Interviewer: The target is a DUF3576 domain-containing protein from a Nitrospirota bacterium.

Target sequence: MRACKTFLPLIILASSSVGCATVGGVQENYVVCAYDTAWQASLDAMKTRGVSAQDKEKGTIETGWVENRLVGRPYGAFGRSLEQDKERARVVVTLKKINDVTQVGVNEIREHWGFRGGAHLFQWIPVEPSEEAIAGVMKLINAKLKERGCSPG

Starting antibody Fv, with chains H: and L: each numbered sequentially: VH: EVQLVESGGGLVQPKGSLKLSCAASGFTIENVVMNWVRQAPGKGLEWVARISLKNVGGATYYADSVKDRFTISRDDSQSMLYLQMNNLKTEDTAMYYCVRQRIFPKKKGKPNEETYWGQGTLVTVSA VL: DIQMTQSTSSLSASLGDRVTISCRASQDIDKFLNWYQQKPDGTVKVLIYYASRLQSGVPSRFSGSGSGTDYSLTISNLEQEDIATYFCQQTRSDRWTFGGGTKLEIK

Backbone model:
């Protein structure tokens, strides 16, 4: 999948080394935190997206699909993009206890409602995860972790 | 400089008690995991006890061979680790090591289980 | 508890040899494995942590590798001072366990 890169024009190059750990649409963070505390914080963070499945023993939290309309397509007989121009995403959070540290991972699955042709003219088509959305989810989880007294490692 | 200095070892009779100390310097003891490890004469290394980081509850763990007889504790203000040993047996005869466990290196972002060992203190349990 | 097995309890080799010592865990320990050297005088020294990271001050002829359940310590260009017993240890669990040790002797 994609590695995080730093660009030169507007930012000082001193941090040209990758400052994030996104691999395959997954961002991982390690926190000094008891597992049960990290679990509850992550669960709380995912409430706004709606939790569709959770398994504390395996360390997984799955959200339901959240749809967003895409803007900017013209109208008319062939401009039916208003209804058809949308994306949906769901998030999978993983937790793993490593002694006094909990590993927290965030993965996103994203699809676009797009034309494919044939008998089924439109269907959900996989697209790249949003790095911005993953970072936002991790930021929210980190905020809930901080509220519960966990510290980044 | 990181230093771990054990003390309090000695000769004790079976069913007696002894308290080992480990003086730590060069780091903040409450922010690391501390362990005791022992080695009986002519034998391998045996883990004895662990005390977890303060900010995750400071849970204690013990080897089955010493559970309910030994108690690990620490005094963060004095940078001291302790092992209270009660109801000692001849099989508790060993060199006892204080061991620091570093779990998380900040520079690399990956978990790190680097350990740092003291020089040990000898406990002899004999009738 | 996680059992650590060093199947070779003793090993003889010649000066200058490449020696490999194996260690197997009873379950996946995710590279949370250390290697220790114990000299004949009883001194214990950390060589490798996190499966492959060299401890500061340890000669580069020592290296570690492995993942999952299977790990190894390699000593290249064996020297007289490498006569020792080598222990592996898992740190994945809150309850540490050590391998039984491999005694290395020079022919």
């Amino acid at each position: 999948m994609r590695a995080c890169k730093t660009f030169l024009p507007l930012i000082i190059l001193a941090s040209s080394s990758v400052g994030c750990a996104t691999v395959g649409g997954v961002q991982e963070n390690y926190v000094v935190c008891a597992y049960d505390t990290a679990w509850q914080a992550s669960l709380d963070a995912m409430k706004t997206r709606g939790v569709s499945a959770q398994d504390k023993e395996k360390g997984t939290i799955e959200t339901g699909w959240v749809e967003n309309r895409l803007v900017g397509r013209p109208y008319g007989a062939f401009g039916r993009s208003l209804e058809q121009d949308k994306e949906r995403a769901r998030v999978v959070v993983t937790l793993k206890k490593i002694n006094d540290v909990t590993q927290v991972g965030v993965n996103e699955i994203r699809e676009h409602w797009g034309f494919r042709g044939g008998a089924h003219l439109f269907q959900w088509i996989p697209v790249e995860p949003s790095e911005e959305a993953i970072a936002g989810v991790m930021k929210l989880i980190n905020a809930k972790l901080k509220e519960r007294g966990c510290s980044p490692g | 400089e990181v230093q771990l200095v054990e003390s309090g070892g000695g000769l004790v009779q079976p069913k007696g008690s002894l308290k080992l100390s480990c003086a730590a310097s060069g780091f903040t003891i409450e922010n690391v995991v501390m362990n005791w490890v022992r080695q009986a004469p002519g034998k391998g290394l045996e883990w004895v006890a662990r005390i977890s980081l303060k900010n995750v509850g400071g849970a204690t763990y013990y080897a089955d061979s010493v559970k309910d007889r030994f108690t690990i504790s620490r005094d963060d203000s004095q940078s001291m680790l302790y092992l209270q040993m009660n109801n000692l047996k001849t099989e508790d005869t060993a060199m006892y090591y204080c061991v620091r466990q570093r779990i998380f290196p900040k520079k690399k972002g990956k978990p790190n289980e680097e350990t740092y060992w003291g020089q040990g203190t000898l406990v002899t349990v004999s009738a | 508890d996680i059992q650590m097995t060093q199947s070779t309890s003793s090993l003889s080799a010649s000066l200058g040899d490449r020696v490999t010592i194996s260690c197997r865990a009873s379950q996946d320990i995710d590279k949370f494995l250390n290697w220790y050297q114990q000299k004949p005088d009883g001194t214990v020294k950390v060589l490798i942590y996190y499966a492959s990271r060299l401890q500061s001050g340890v000669p580069s002829r020592f290296s570690g590798s492995g993942s999952g359940t299977d790990y190894s310590l390699t000593i290249s260009n064996l020297e007289q001072e490498d006569i020792a017993t080598y222990f592996c240890q898992q740190t994945r669990s809150d309850r540490w366990t050590f391998g039984g040790g491999t005694k290395l002797e020079i022919k």

Designer: Every structure and binding outcome here is a computed prediction, not a measurement.

Interviewer: The first trial combines H:Val56Phe, H:Ile103Arg and H:Pro111Val. What do the original residues touch?

Designer: H:Val56, in CDR-H2, rests against target Val32, Cys33, Ala34 and Asp100. In CDR-H3, H:Ile103 meets target Asp100 and Val101, and H:Pro111 meets Tyr30. Together the edits are expected to reduce affinity sharply, and no reliable binding pose emerges. Added bulk or charge may disrupt the packing, but no single edit can be blamed.

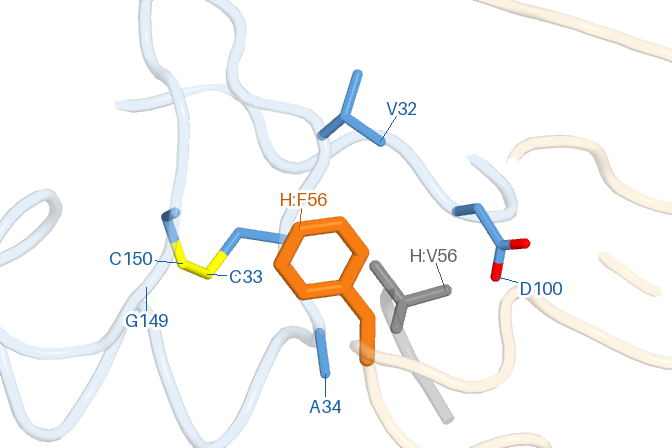
H:Val56Phe near target Val32, Cys33, Ala34 and Asp100, with the old side chain gray, the new one orange and the target's residues blue. Only one of the repeated predictions is pictured each time, with dashes for its possible hydrogen bonds; the text goes by what most predictions agree on, which may be fewer bonds.

Interviewer: What about H:Ser52His?

Designer: H:Ser52, in CDR-H2, hydrogen-bonds to target Asp100. A large drop in affinity is expected, with the antibody's placement left uncertain. A histidine ring probably cannot fit where the small hydroxyl reaches the carboxylate.

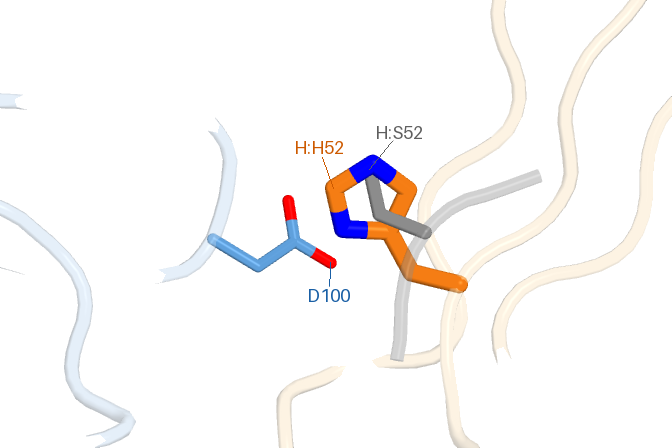
H:Ser52His beside target Asp100, laid onto the template's pose.

Interviewer: And L:Arg92Gly, in CDR-L3?

Designer: The arginine hydrogen-bonds to the backbone of target Lys97 and lies against Ile98. Glycine is expected to reduce affinity, and gives no dependable pose. Removing the side chain presumably uncovers Ile98 and may loosen the loop.

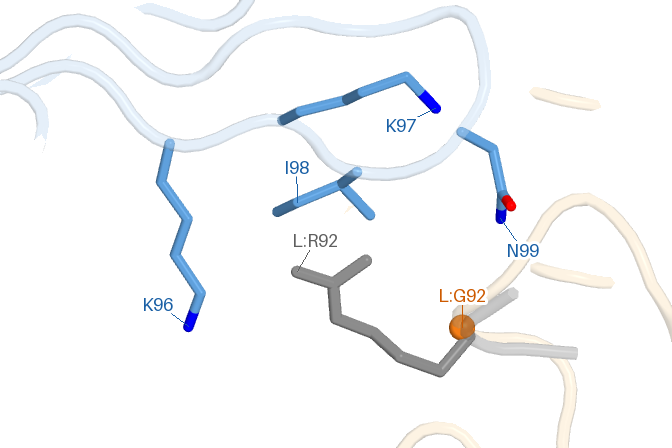
L:Arg92Gly near target Lys96, Lys97, Ile98 and Asn99, laid onto the template's pose.

Interviewer: How does H:Phe104Arg fare?

Designer: This CDR-H3 phenylalanine touches target Tyr30, Val101 and Gly153. The swap is expected to enhance affinity, so it enters the template. The arginine makes no lasting target contact, while neighboring H:Pro105 now meets target Val32. Meanwhile H:Val56 loses target Asp100, H:Ile103 loses Val101, and L:Asp30 loses its salt bridge to Lys96. The loop may settle differently, but these contacts do not explain the gain.

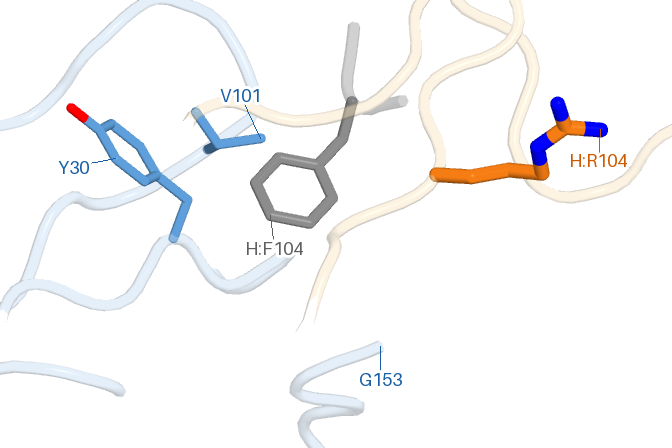
H:Phe104Arg with target Tyr30, Val101 and Gly153.

Interviewer: Take H:Lys107Arg, H:Gly109Ile and L:Asp94Gly together.

Designer: In CDR-H3, H:Lys107 grazes target Asn29 and H:Gly109 grazes Tyr30. L:Asp94, in CDR-L3, forms a salt bridge with target Lys97, though it also sits near the like-charged Asp100. Expected affinity falls steeply, and the prediction settles on no clear pose. Losing the salt bridge is a plausible cause, but the heavy-chain edits could also contribute.

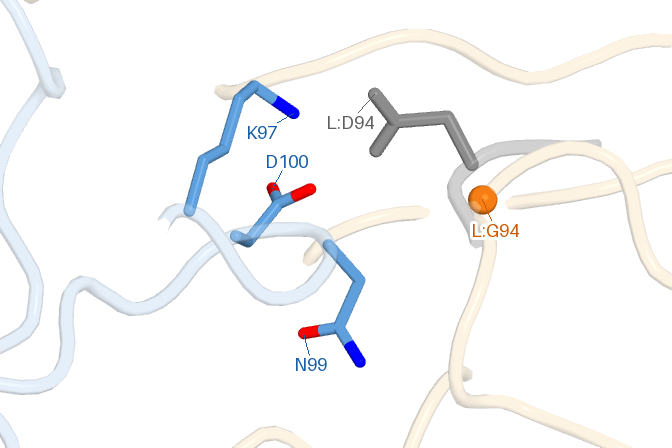
L:Asp94Gly near target Lys97, Asn99 and Asp100, laid onto the template's pose.

Interviewer: What happens with H:Pro105Ile?

Designer: The proline, in CDR-H3, contacts target Val32, Pro152 and Gly153. Isoleucine is expected to enhance affinity and is carried forward. It lies against target Tyr30 and Val32, and its branched hydrocarbon probably suits that nonpolar strand surface. Elsewhere, H:Glu113 hydrogen-bonds to target Asn99, L:Asp30 regains Lys96, and L:Phe32 reaches Tyr30, suggesting that both chains seat better.

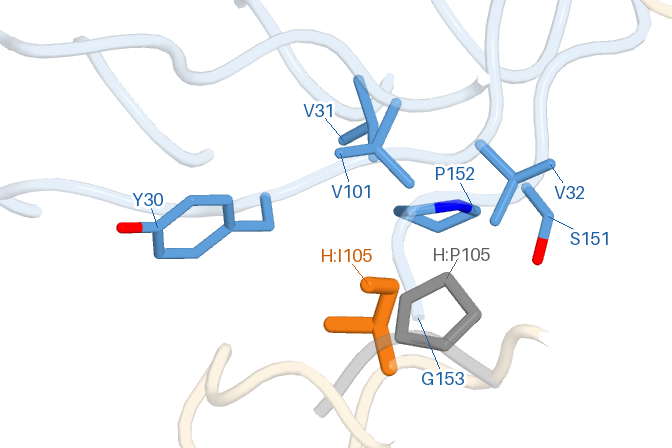
H:Pro105Ile with target Tyr30, Val31, Val32, Val101 and Pro152.

Interviewer: What does H:Ser52His do on this template?

Designer: The serine still hydrogen-bonds to target Asp100. Histidine is again expected to reduce affinity greatly, with no trustworthy pose. The same result on two templates suggests a local need for a small hydrogen-bond donor.

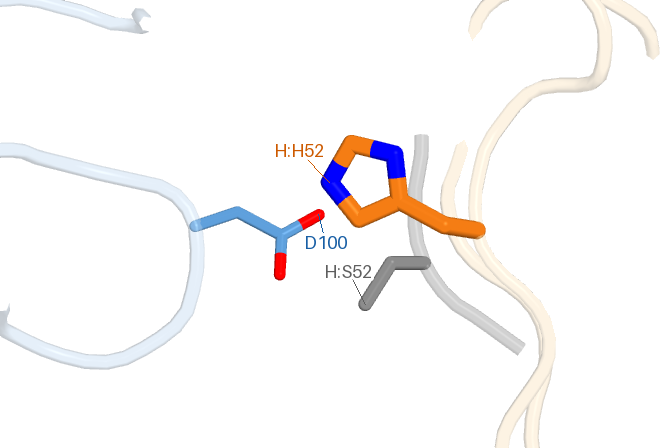
H:Ser52His and target Asp100, laid onto the template's pose.

Interviewer: How about H:Lys108Gly, H:Lys110Ile and L:Arg92Ile?

Designer: Neither CDR-H3 lysine holds a stable target contact. L:Arg92 touches target Lys96 and Ile98 and hydrogen-bonds to the backbones of Lys97 and Asn99, but its charge lies close to that of Lys96. The trio is expected to enhance affinity, and all three join the template.

H:Gly108 makes a backbone-to-backbone hydrogen bond with target Tyr30, and H:Ile110 leans on the same residue. H:Ile105 and H:Pro111 add contacts with target Val101. L:Ile92 gives up the Lys97 bond but keeps Ile98 and the Asn99 backbone bond. Unlike glycine, it offers a nonpolar side chain, and unlike arginine, it cannot repel Lys96. That may help, though the credit cannot be divided among the edits.

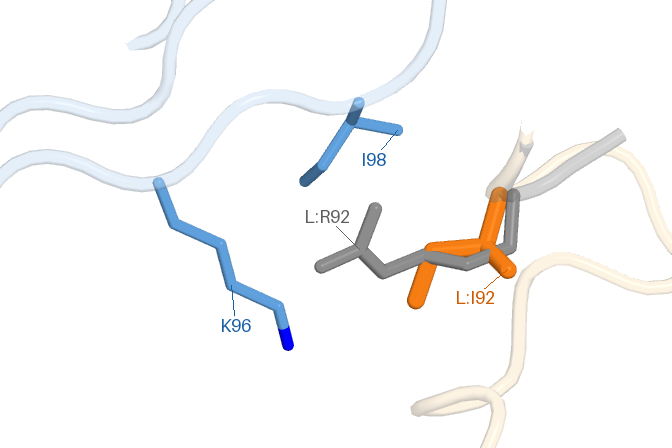
L:Arg92Ile near target Lys96 and Ile98, with the old binder laid onto the new pose.

Interviewer: What does L:Trp96Tyr do?

Designer: This CDR-L3 tryptophan has no persistent contact with the target. Tyrosine is expected to reduce affinity, so the template stands. It makes no lasting contact either, but L:Asp94 slips off target Asn99. The larger ring may support the loop's shape.

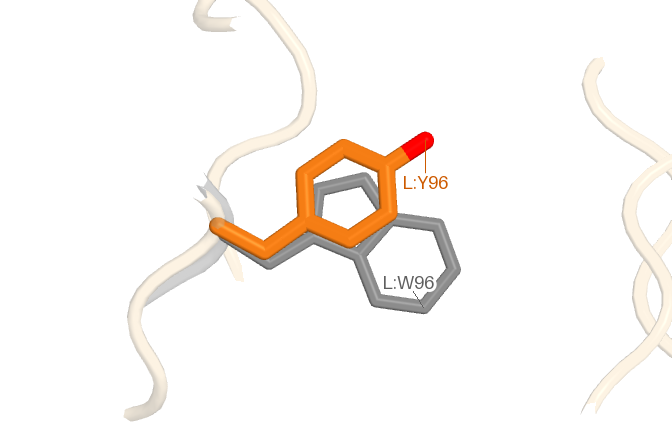
L:Trp96Tyr, with no target residue close enough to draw.

Interviewer: And H:Ile103Tyr?

Designer: The isoleucine sits against target Val101. Here the expected loss of affinity is large. Tyrosine touches both target Asp100 and Val101, but H:Leu53 loses its backbone hydrogen bond to Asp100, H:Ile105 loses Val32, and H:Glu113 loses its bond to Asn99. The ring seems to make room for itself at its neighbors' expense.

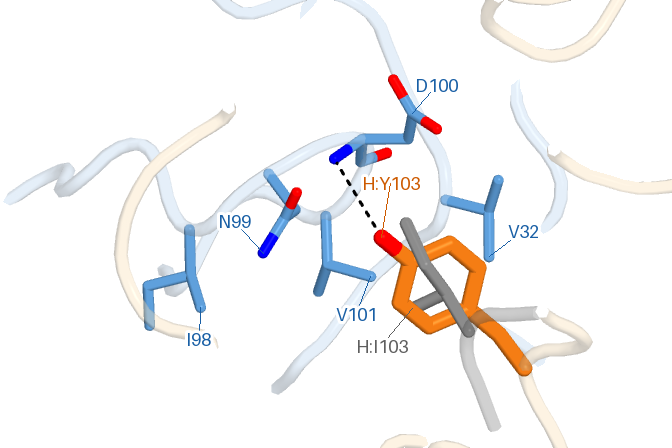
H:Ile103Tyr with target Val32, Ile98, Asn99, Asp100 and Val101.

Interviewer: Consider H:Lys107Asn, H:Pro111Leu and L:Trp96Tyr as a set.

Designer: H:Lys107 brushes target Arg2 and Asn29, H:Pro111 rests on Tyr30 and Val101, and L:Trp96 has no firm target contact. The set is expected to reduce affinity. H:Asn107 holds no contact, and H:Leu111 only skims the proline's partners. L:Tyr96 now reaches target Asn99, but H:Glu113 and L:Asp94 lose their contacts there, and the L:Asp30 salt bridge to Lys96 breaks. Proline's rigidity may matter, although L:Trp96Tyr is already unfavorable alone.

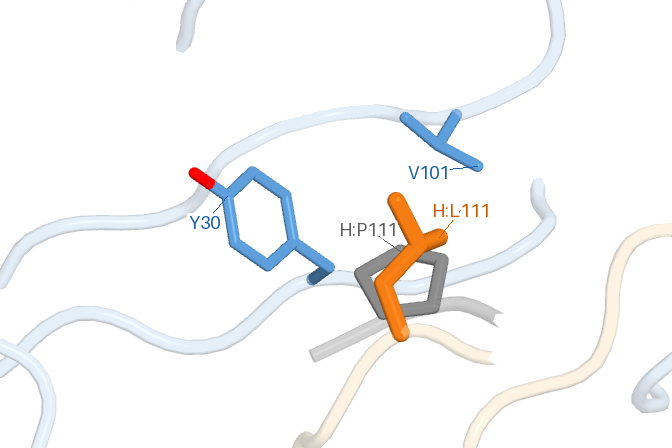
H:Pro111Leu near target Tyr30 and Val101, with the old binder laid onto the new pose.

Interviewer: What follows from H:Val56Asn, L:Ser93Asp and L:Asp94Gln?

Designer: H:Val56 covers target Val32, Cys33, Ala34 and Asp100. L:Ser93 just reaches target Asn99, while L:Asp94 touches Asn99 and pairs with Lys97, close to Asp100. Lower affinity is expected for the combination.

H:Asn56 touches target Cys33 and hydrogen-bonds to the Asp100 backbone, and L:Asp93 still only grazes Asn99. L:Gln94 hydrogen-bonds to target Lys97, Asp100 and the Asn99 backbone. H:Leu53 gains target Val32 but loses its Asp100 bond, H:Ile105 loses Val101, and H:Gly108 loses its Tyr30 bond. The new hydrogen bonds apparently do not repay the lost packing and salt bridge, though no edit is isolated.

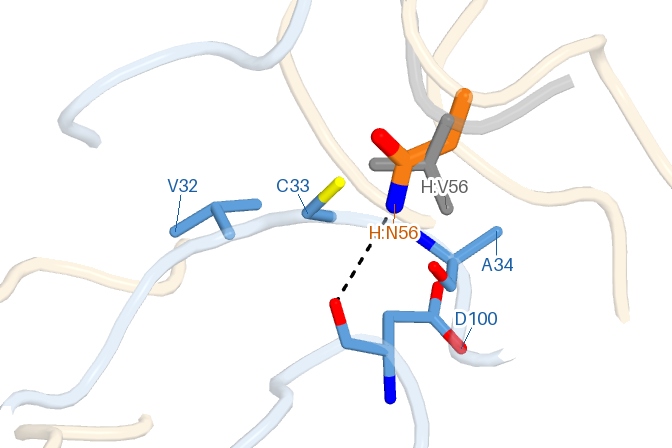
H:Val56Asn near target Val32, Cys33, Ala34 and Asp100, with the old binder laid onto the new pose.

Interviewer: What about H:Gly58Ser?

Designer: This CDR-H2 glycine makes no regular target contact. Affinity is expected to stay about the same, and the template keeps glycine. Serine also stays clear of the target, which probably explains the tolerance, although H:Val56 loses touch with target Val32.

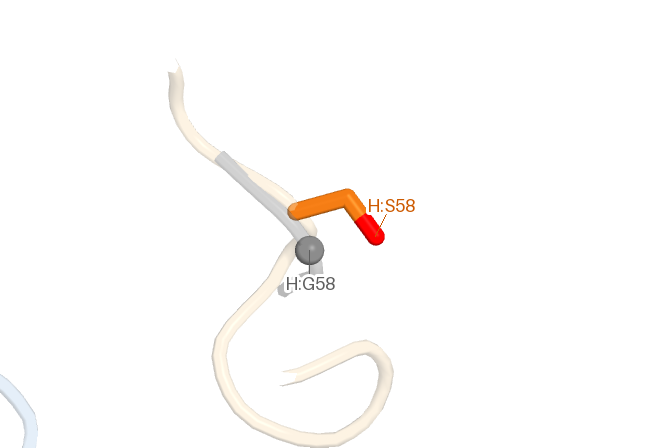
H:Gly58Ser, with no target residue near enough to draw.

Interviewer: How does H:Ile103Val compare?

Designer: The template's isoleucine contacts target Val101. Shortening it is expected to reduce affinity. Valine only skims target Val32, Asn99 and Val101. H:Ile105 also loses target Val31, and both H:Gly108 and H:Ile110 lose their hold on Tyr30. With tyrosine apparently too large and valine too small, this site seems to select for size.

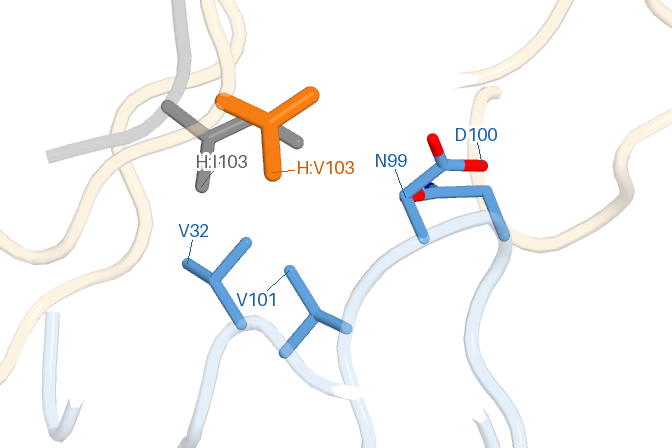
H:Ile103Val with target Val32, Asn99, Asp100 and Val101.

Interviewer: And H:Gly109Leu?

Designer: The glycine lightly touches target Tyr30. Leucine is expected to reduce affinity, so it is not kept. It makes no closer contact, and L:Phe32 loses target Tyr30. Glycine may permit a turn that bulkier residues strain, which would also fit the earlier trial containing H:Gly109Ile.

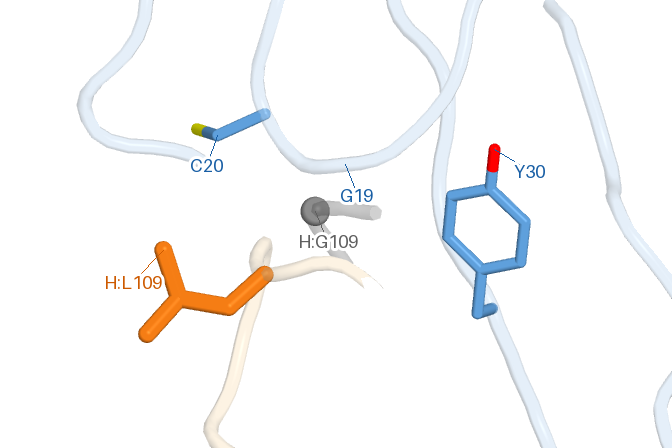
H:Gly109Leu with target Gly19, Cys20 and Tyr30.

Interviewer: Which design comes out best overall?

Designer: The template carrying H:Phe104Arg, H:Pro105Ile, H:Lys108Gly, H:Lys110Ile and L:Arg92Ile. It is expected to enhance affinity greatly over the start, though its predicted interface is only moderately certain.

Its sequence is: VH: EVQLVESGGGLVQPKGSLKLSCAASGFTIENVVMNWVRQAPGKGLEWVARISLKNVGGATYYADSVKDRFTISRDDSQSMLYLQMNNLKTEDTAMYYCVRQRIRIKKGGIPNEETYWGQGTLVTVSA VL: DIQMTQSTSSLSASLGDRVTISCRASQDIDKFLNWYQQKPDGTVKVLIYYASRLQSGVPSRFSGSGSGTDYSLTISNLEQEDIATYFCQQTISDRWTFGGGTKLEIK

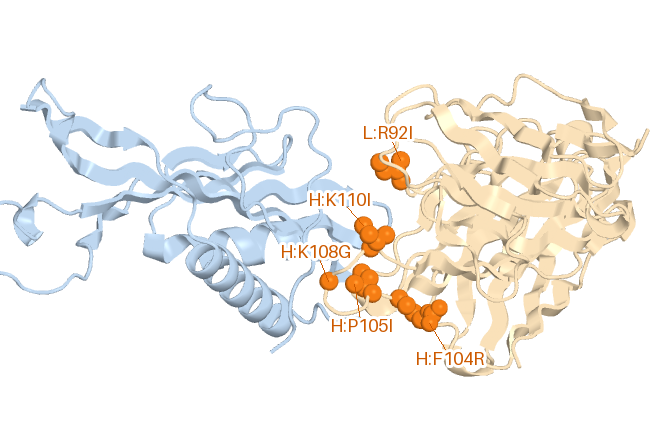
The whole final complex, with the target pale blue, the binder pale orange and side chains that differ from the start as orange spheres.

Interviewer: So what does this target want from a binder?

Designer: The predictions favor a close polar fit around the target's Asn99 and Asp100 loop. Asp100 takes a salt bridge from H:Arg50 and hydrogen bonds from small H:Ser52 and the H:Leu53 backbone. Asn99 bonds with H:Glu113 and the backbones of L:Thr91 and L:Ile92. The nearby target Lys96 and Lys97 pair with acidic L:Asp30 and L:Asp94.

On the strands, the predictions favor well-fitted nonpolar side chains. H:Val56, H:Ile103, H:Ile105, H:Ile110 and H:Pro111 cover the surface formed by target Tyr30, Val31, Val32 and Val101, while L:Phe32 and L:Ile92 cover Ile98. Glycines at H:108 and H:109 appear to help the loop approach Tyr30, and arginine is preferred to phenylalanine at H:104 despite making no lasting contact.

They disfavor a ring at H:52, a larger or smaller residue at H:103, bulk at H:109, glycine at L:92 and tyrosine at L:96. Removing the charge at L:94 or replacing H:Val56 or H:Pro111 also looks risky, though that evidence comes only from combined edits.